Editing a minibinder against a Paraburkholderia isochorismatase family protein

Target, an isochorismatase family protein from Paraburkholderia: MTNRHDLCAKVLVVVGVITNNSVEATVRMAGNLGFSTYLAANCCFTFDRRDWNGNLRSAEDVHAMSLANLDPEYCTVITAEALVDADK

Starting binder: SDEERRARIILLKEALSRAFELAEKEPGEAGEFVAAVEIENPNAEELRDFLREAAELKARFVERRRRQ

Computed backbone of the complex, before any changes:
């Protein structure tokens, strides 16, 4: 069993594919482990999918729902532009 | 170390670019790439370039899908 205290001090930004699967899983784990976690929304993507009722949902809708599931409980959603401009 | 961080960012840029290429061929394969990057030291120029490139790659991918 390793010490968990050191994991809470780090700040992470998460990017990747796909938003509603591996990205969401990583963000949830990082949040649960105590990282200050940011998710760069315009650096992640996903695909169109049919929902449980059979309705086709656009990649944009699937992406937006994943962000809503995660922010604020597991991360803070940002844009790449916001981080680039952080020194203002 | 800073050298290790820079090398990691370069590798992440390459991996992300390949994930986009894979997503065009087999969308399920693309779901396996995620990067969590430390932003403690905001040098930040390299990290910012990475994020800008990642956003541009996503924008191009979305545009190509919209043309379908």
């Amino acid at each position: 069993m390793t010490n968990r205290h050191d994991l809470c001090a780090k700040v992470l930004v998460v990017v990747g594919v796909i938003t509603n699967n591996s990205v969401e899983a990583t963000v949830r784990m990082a949040g649960n482990l105590g990282f200050s976690t940011y998710l760069a929304a315009n650096c992640c993507f996903t695909f169109d999918r049919r929902d449980w009722n059979g309705n086709l949902r656009s990649a944009e809708d699937v992406h937006a729902m994943s962000l809503a599931n995660l922010d604020p409980e597991y991360c803070t959603v940002i844009t790449a532009e916001a981080l680039v401009d952080a020194d203002k | 170390s800073d050298e290790e961080r820079r090398a990691r960012i370069i590798l992440l840029k390459e991996a992300l670019s390949r994930a986009f290429e894979l997503a065009e061929k087999e969308p399920g394969e693309a779901g396996e790439f995620v990067a969590a990057v430390e932003i403690e030291n905001p040098n930040a120029e390299e990290l910012r370039d990475f994020l800008r490139e990642a956003a541009e790659l996503k924008a191009r991918f979305v545009e190509r899908r919209r043309r379908q």

However plausible they seem, all structures and binding effects here are computed predictions, not measurements.

Q: Will the target be bound less tightly after I39->V?

A: No, about equally tightly, by prediction. Either residue in this binder loop forms a backbone hydrogen bond with target V11 and packs against V11 and V13. Elsewhere, binder R48 loses its salt bridge to target D87. The starting binder remains the working design.

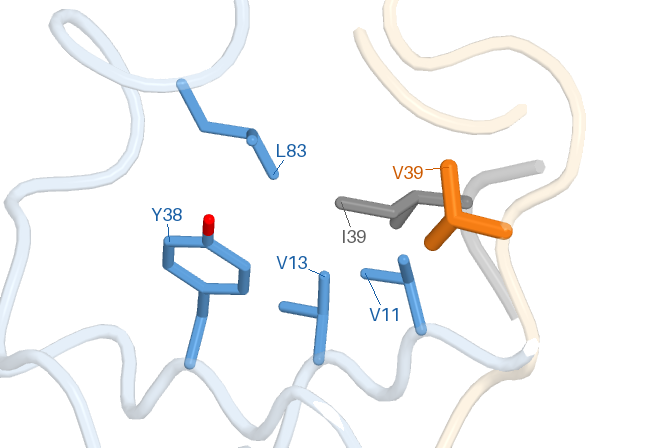
I39->V is shown with the old side chain gray, the new one orange and target V11, V13, Y38 and L83 blue. Each close-up shows one of several predicted models, with close polar atoms joined by dashes; the description keeps to bonds found in a majority of the models.

Q: Does E32->V/F61->L/R65->K make this a weaker binder?

A: Yes, weaker in the prediction. Beforehand, binder E32 grazes target V17 and S22, F61 rests on target F45 and F47, and R65 pairs with target D48. The variant has no reliable pose, leaving the cause unclear, and is dropped.

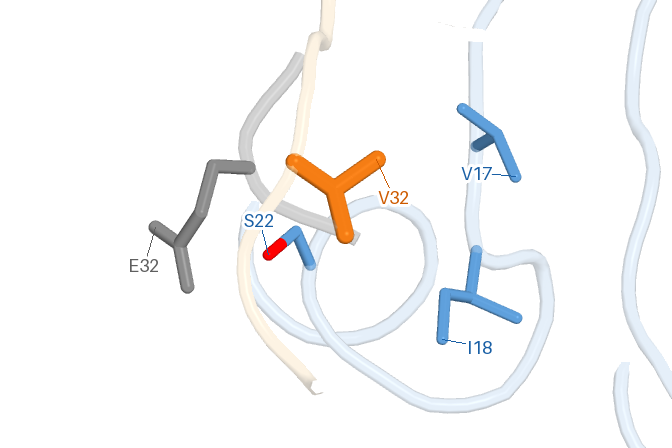
E32->V is shown near target V17, I18 and S22.

Q: Weaker or stronger: the binder with E32->D?

A: Weaker, as modelled, so E32 stays. Glutamate only brushes the target, yet with aspartate the binder cannot be placed confidently. The charge is unchanged, so reach may matter in this loop; valine is also shorter.

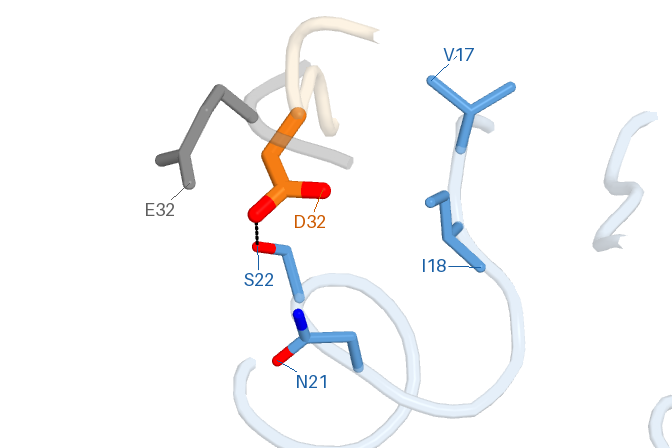
E32->D is shown near target V17, I18, N21 and S22.

Q: Does L11->G/G31->V/F33->Y/K58->R compromise binding relative to the working design?

A: No, it is a predicted improvement. In the binder's second helix, R58 keeps lysine's packing on target N42, C44 and F45 and its hydrogen bond to the C44 backbone, loses the bond to A41 and adds packing on C43. Binder Y33 retains the backbone bond to target V17, while binder positions 11 and 31 still make little or no contact. No single edit can be credited, and all are carried forward.

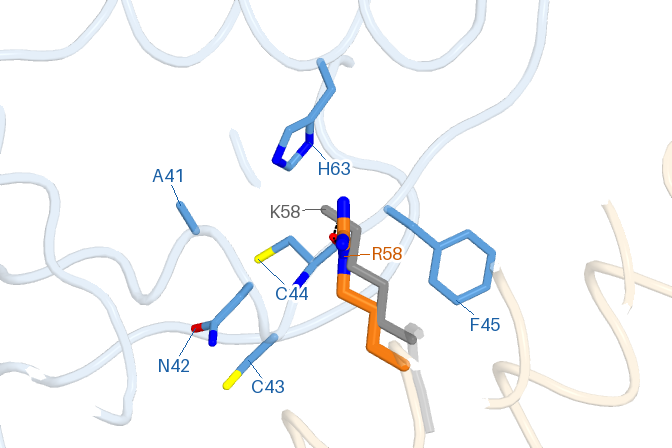
K58->R is shown with target A41 through F45 and H63.

Q: Does F20->Y improve complementarity with the target?

A: Yes, predicted binding improves, and Y20 is kept. Both rings reach from the binder's first helix to target V17 and F45, while binder A23 loses its packing on target F47. The added hydroxyl can form hydrogen bonds, but this round's contacts do not explain the gain.

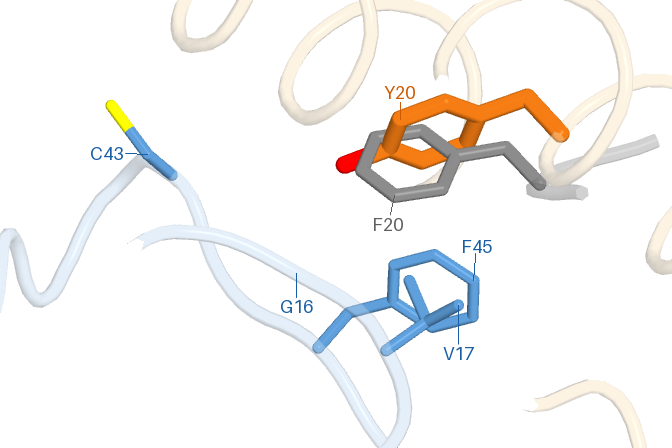
F20->Y is shown with target G16, V17, C43 and F45.

Q: What consequence does A35->F/A36->F/E40->V/L47->I have for binding?

A: Computed binding becomes far weaker. In the working design's strand, A35 bonds to the target V15 backbone and A36 skims target L12, V13, V14 and T26; binder E40 and L47 lack steady contacts. Large rings might crowd the paired strands, but no dependable pose confirms this. The edits are discarded.

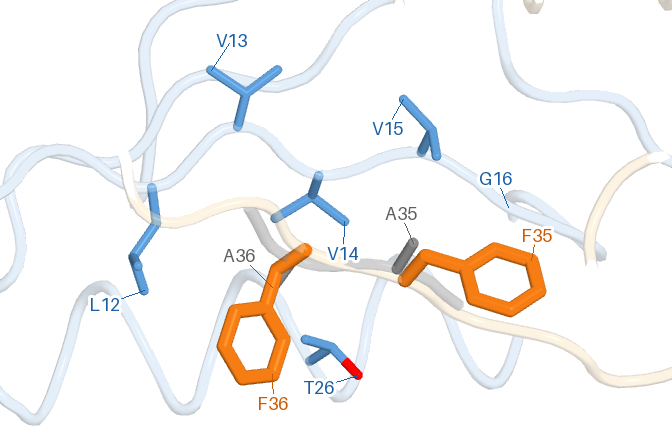
A35->F/A36->F is shown with target L12 through G16 and T26.

Q: Will the target be bound less tightly after A19->V/A23->K/Y33->E/R65->E?

A: Yes, far less tightly, by prediction. Binder A19 and Y33 meet target V17, while binder A23 and R65 lie by target F47. New charges may suit these nonpolar surroundings poorly, although the variant's placement is uncertain. The working design stands.

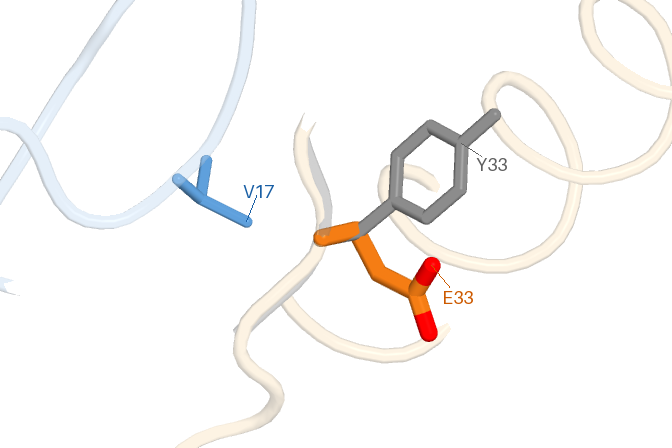
Y33->E is shown beside target V17.

Q: Does V31->A/V34->Y/R48->T make this a weaker binder?

A: Yes, it is predicted to be weaker, and is set aside. Binder V34 sits against S22, V23 and T26 of a target helix, whereas tyrosine, perhaps too large, makes only glancing contacts. Binder T48 still meets target V84 but cannot form the salt bridge to D87, and A31 loses a faint touch on target V17. New packing of binder L47 and L51 on target L83 and A80, respectively, apparently does not compensate.

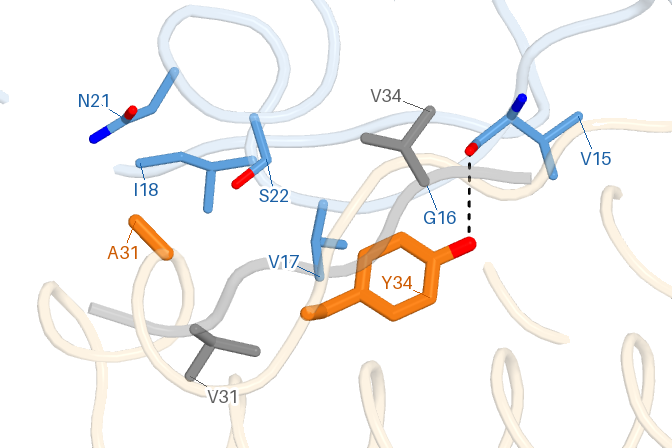
V34->Y/V31->A is shown near target V15 through I18, N21 and S22, with the old binder overlaid on the new pose.

Q: Weaker or stronger: the binder with L51->R/A54->R?

A: Far weaker, as modelled. From the binder's second helix, L51 contacts target V13 and L83, and A54 contacts target C43. The variant has no convincing pose, but long, charged side chains probably fit this nonpolar surface badly. Neither edit is kept.

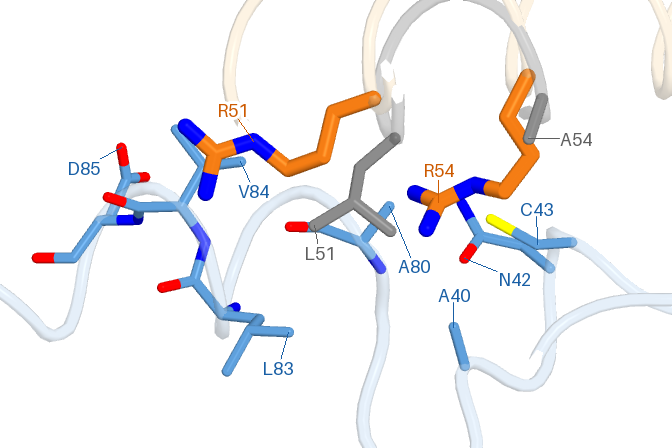
L51->R/A54->R is overlaid on the earlier pose near target N42, C43, A80, L83 and V84.

Q: Does A23->F/V34->Y/A35->M/I39->W compromise binding relative to the working design?

A: Yes, severely in the prediction, so nothing carries forward. Binder A23 lies near target F45 and F47, V34 meets the target helix, and A35 and I39 bond to the backbone of target V15 and V11. Every edit adds bulk, suggesting crowding, though the new contacts cannot be established.

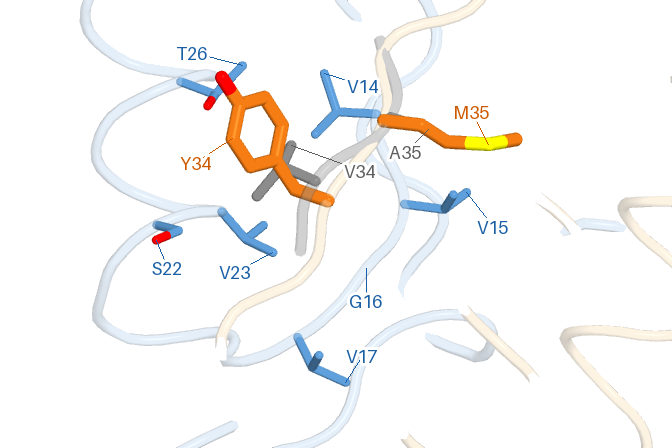
V34->Y/A35->M is shown with target V14 through V17, S22, V23 and T26.

Q: Does A15->R/A36->V/A55->V improve complementarity with the target?

A: Yes, computed binding improves. On the binder strand, V36 packs against target L12, which alanine only brushed, and valine generally suits strands. Binder V55 touches the target lightly and R15 has no steady contact. The new packing may help, but is not tested alone. This becomes the working design.

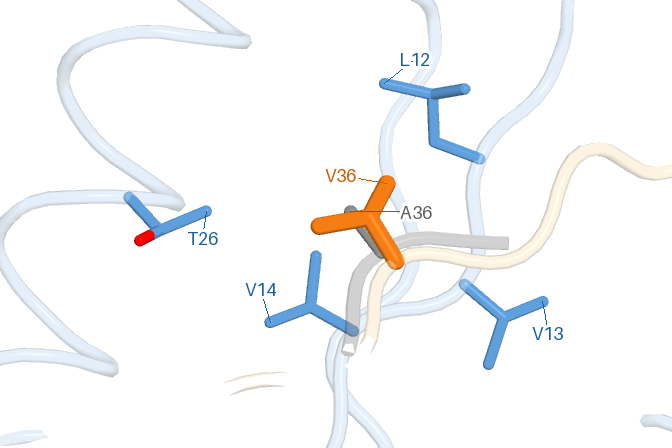
A36->V is shown with target L12, V13, V14 and T26.

Q: What consequence does I10->D/A54->V have for binding?

A: Predicted binding becomes weaker. Binder position 10 has no steady contact either way, and position 54 still meets target C43. Binder Y20 and A23 gain packing on target F45 as V62 loses it, and binder R58 loses a hydrogen bond that the working design makes to target H63. The second helix may have shifted. Both edits are dropped.

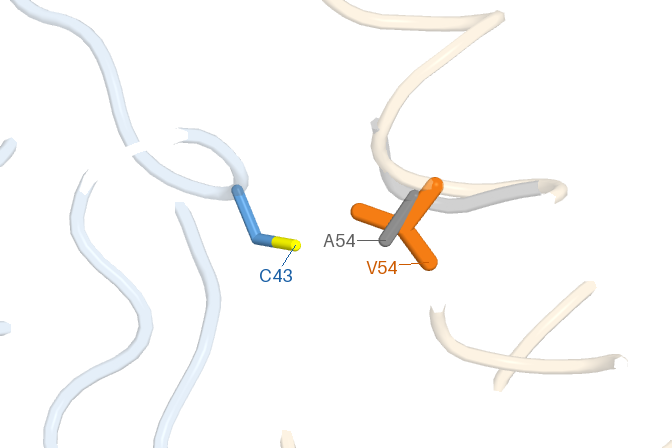
A54->V is shown beside target C43.

Q: Will the target be bound less tightly after I39->V/A54->V?

A: Yes, less tightly, by prediction, so the working design stands. Binder V39 holds target V11 but loses V13, and the previous round's changes around target F45 and H63 recur. That casts suspicion on the shared A54->V, although neither round isolates it.

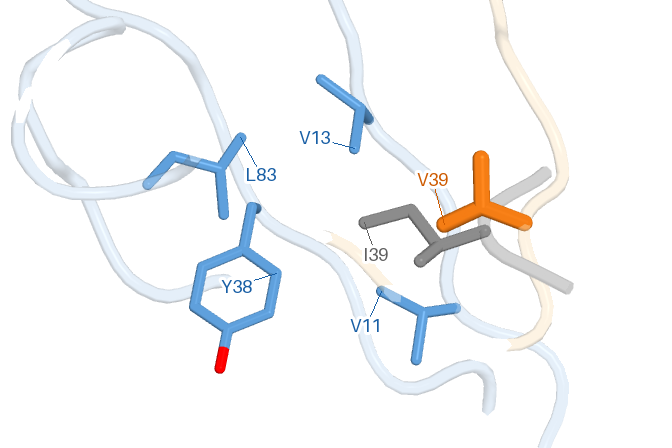
I39->V is shown with target V11, V13, Y38 and L83.

Q: Does A19->K/E38->D/V55->L/R58->Y make this a weaker binder?

A: Yes, much weaker as computed, and it is discarded. Binder A19 and V55 make only light contacts, but E38 forms a salt bridge with target K10, and R58 hydrogen-bonds to target C44 and H63. A shorter acid and a rigid ring might break those links; no trustworthy pose shows whether they do.

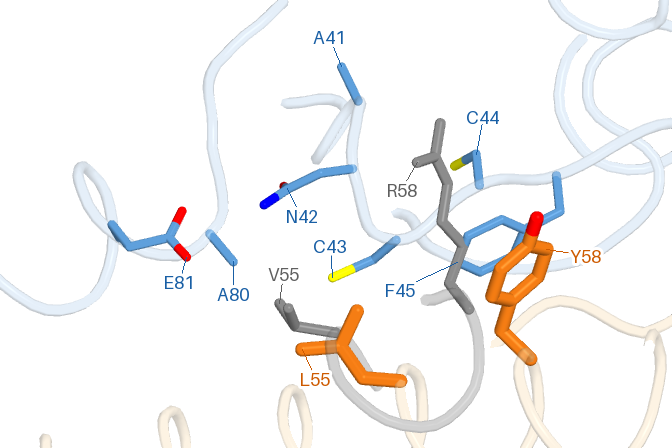
R58->Y/V55->L is shown with target A41 through F45, A80 and E81.

Q: Weaker or stronger: the binder with A35->Y?

A: Far weaker, the prediction says, so alanine stays. Binder A35 pairs backbone to backbone with target V15, and this edit alone leaves the binding arrangement unresolved. Room is probably scarce here, consistent with the rounds containing phenylalanine and methionine at this position.

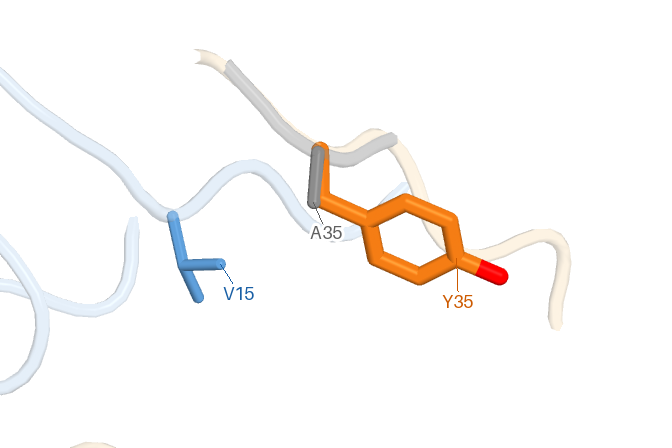
A35->Y is shown beside target V15.

Q: Does V62->Y/R65->H compromise binding relative to the working design?

A: Yes, it greatly compromises modelled binding. Late in the binder's second helix, V62 rests on target F45 and R65 forms salt bridges with target D48 and E60. Histidine is shorter and mostly neutral, and tyrosine may be too bulky, but without a reliable pose both explanations are inferences. Neither edit is kept.

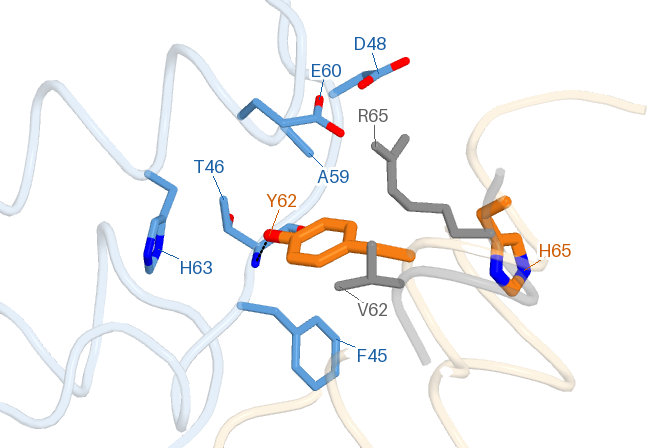
V62->Y/R65->H is shown with target F45, D48, E60 and H63.

Q: Does A23->I/R58->H improve complementarity with the target?

A: No, predicted binding worsens sharply. Binder A23 grazes target F47, while R58 stretches along target N42 through F45 and bonds to H63. Histidine may lack the reach of arginine or lysine, though the variant cannot be positioned with confidence and isoleucine could also contribute. The working design is unchanged.

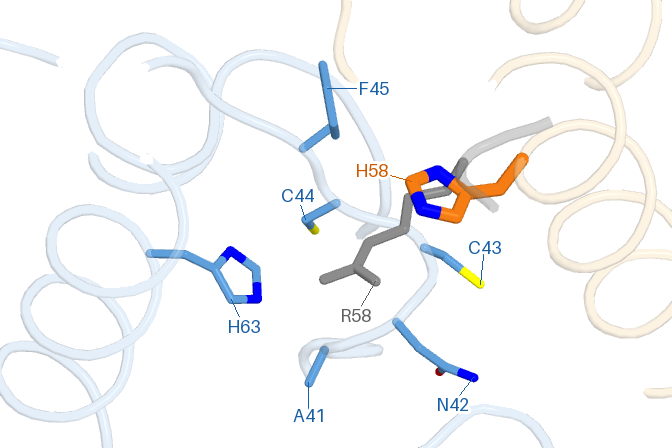
R58->H is shown with target A41 through F45 and H63.

Q: What consequence does I39->V/P42->V have for binding?

A: Predicted binding becomes stronger, and both loop edits are kept. Binder V39 preserves the backbone bond and packing with target V11 but loses V13, and binder position 42 has no steady contact before or after. The contacts do not explain the gain. Since I39->V alone was about neutral in an earlier design, replacing proline may help the loop settle.

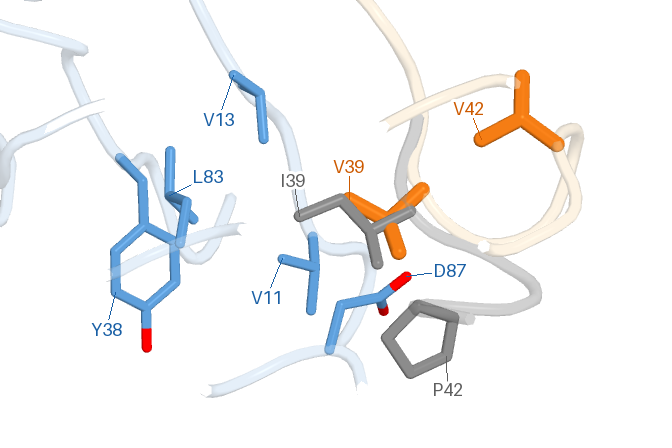
I39->V/P42->V is shown with target V11, V13, Y38, L83 and D87.

The best design overall, predicted to bind far better than the start through a confidently modelled interface, carries L11->G/A15->R/F20->Y/G31->V/F33->Y/A36->V/I39->V/P42->V/A55->V/K58->R.

Final binder: SDEERRARIIGLKERLSRAYELAEKEPGEAVEYVAVVEVENVNAEELRDFLREAVELRARFVERRRRQ

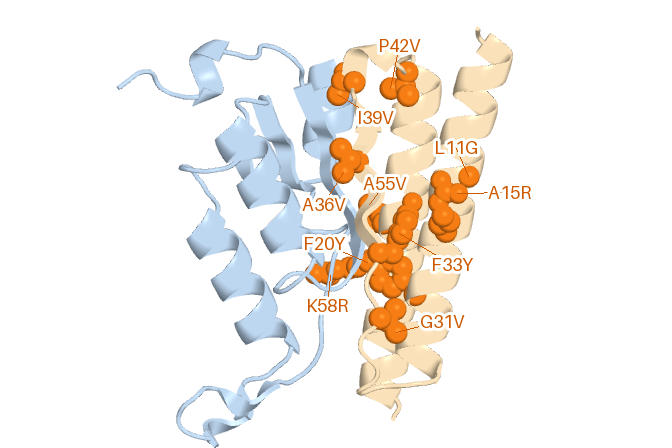
The final complex is shown with the target pale blue, the binder pale orange and side chains that differ from the start as orange spheres.

The predictions favor a binder whose Y33, A35, V37 and V39 pair through their backbones with target V17, V15, V13 and V11. Alanine at binder position 35 and compact valines at 34 and 36 suit this strand. Glutamates flank it: in the final model, binder E32 hydrogen-bonds to target I18, N21 and S22, while binder E38 and E40 pair with target K10.

On the binder's helices, the predictions favor nonpolar F50, L51 and a small A54 against target V15, L83 and C43, with binder F61 and V62 covering target F45 and F47. Tyrosine is preferred at binder position 20, where it finally packs on target V17 and hydrogen-bonds to the C43 backbone. Long, positive side chains suit binder position 58, reaching target C44 and H63, and position 65, reaching target D48 and E60.

The predictions argue most directly against a large ring at binder position 35 and a shorter side chain at 32. Less certainly, because the edits come in groups, they disfavor added bulk at 34 and 54, charge at 51 and 54, and histidine in place of arginine at 58 or 65.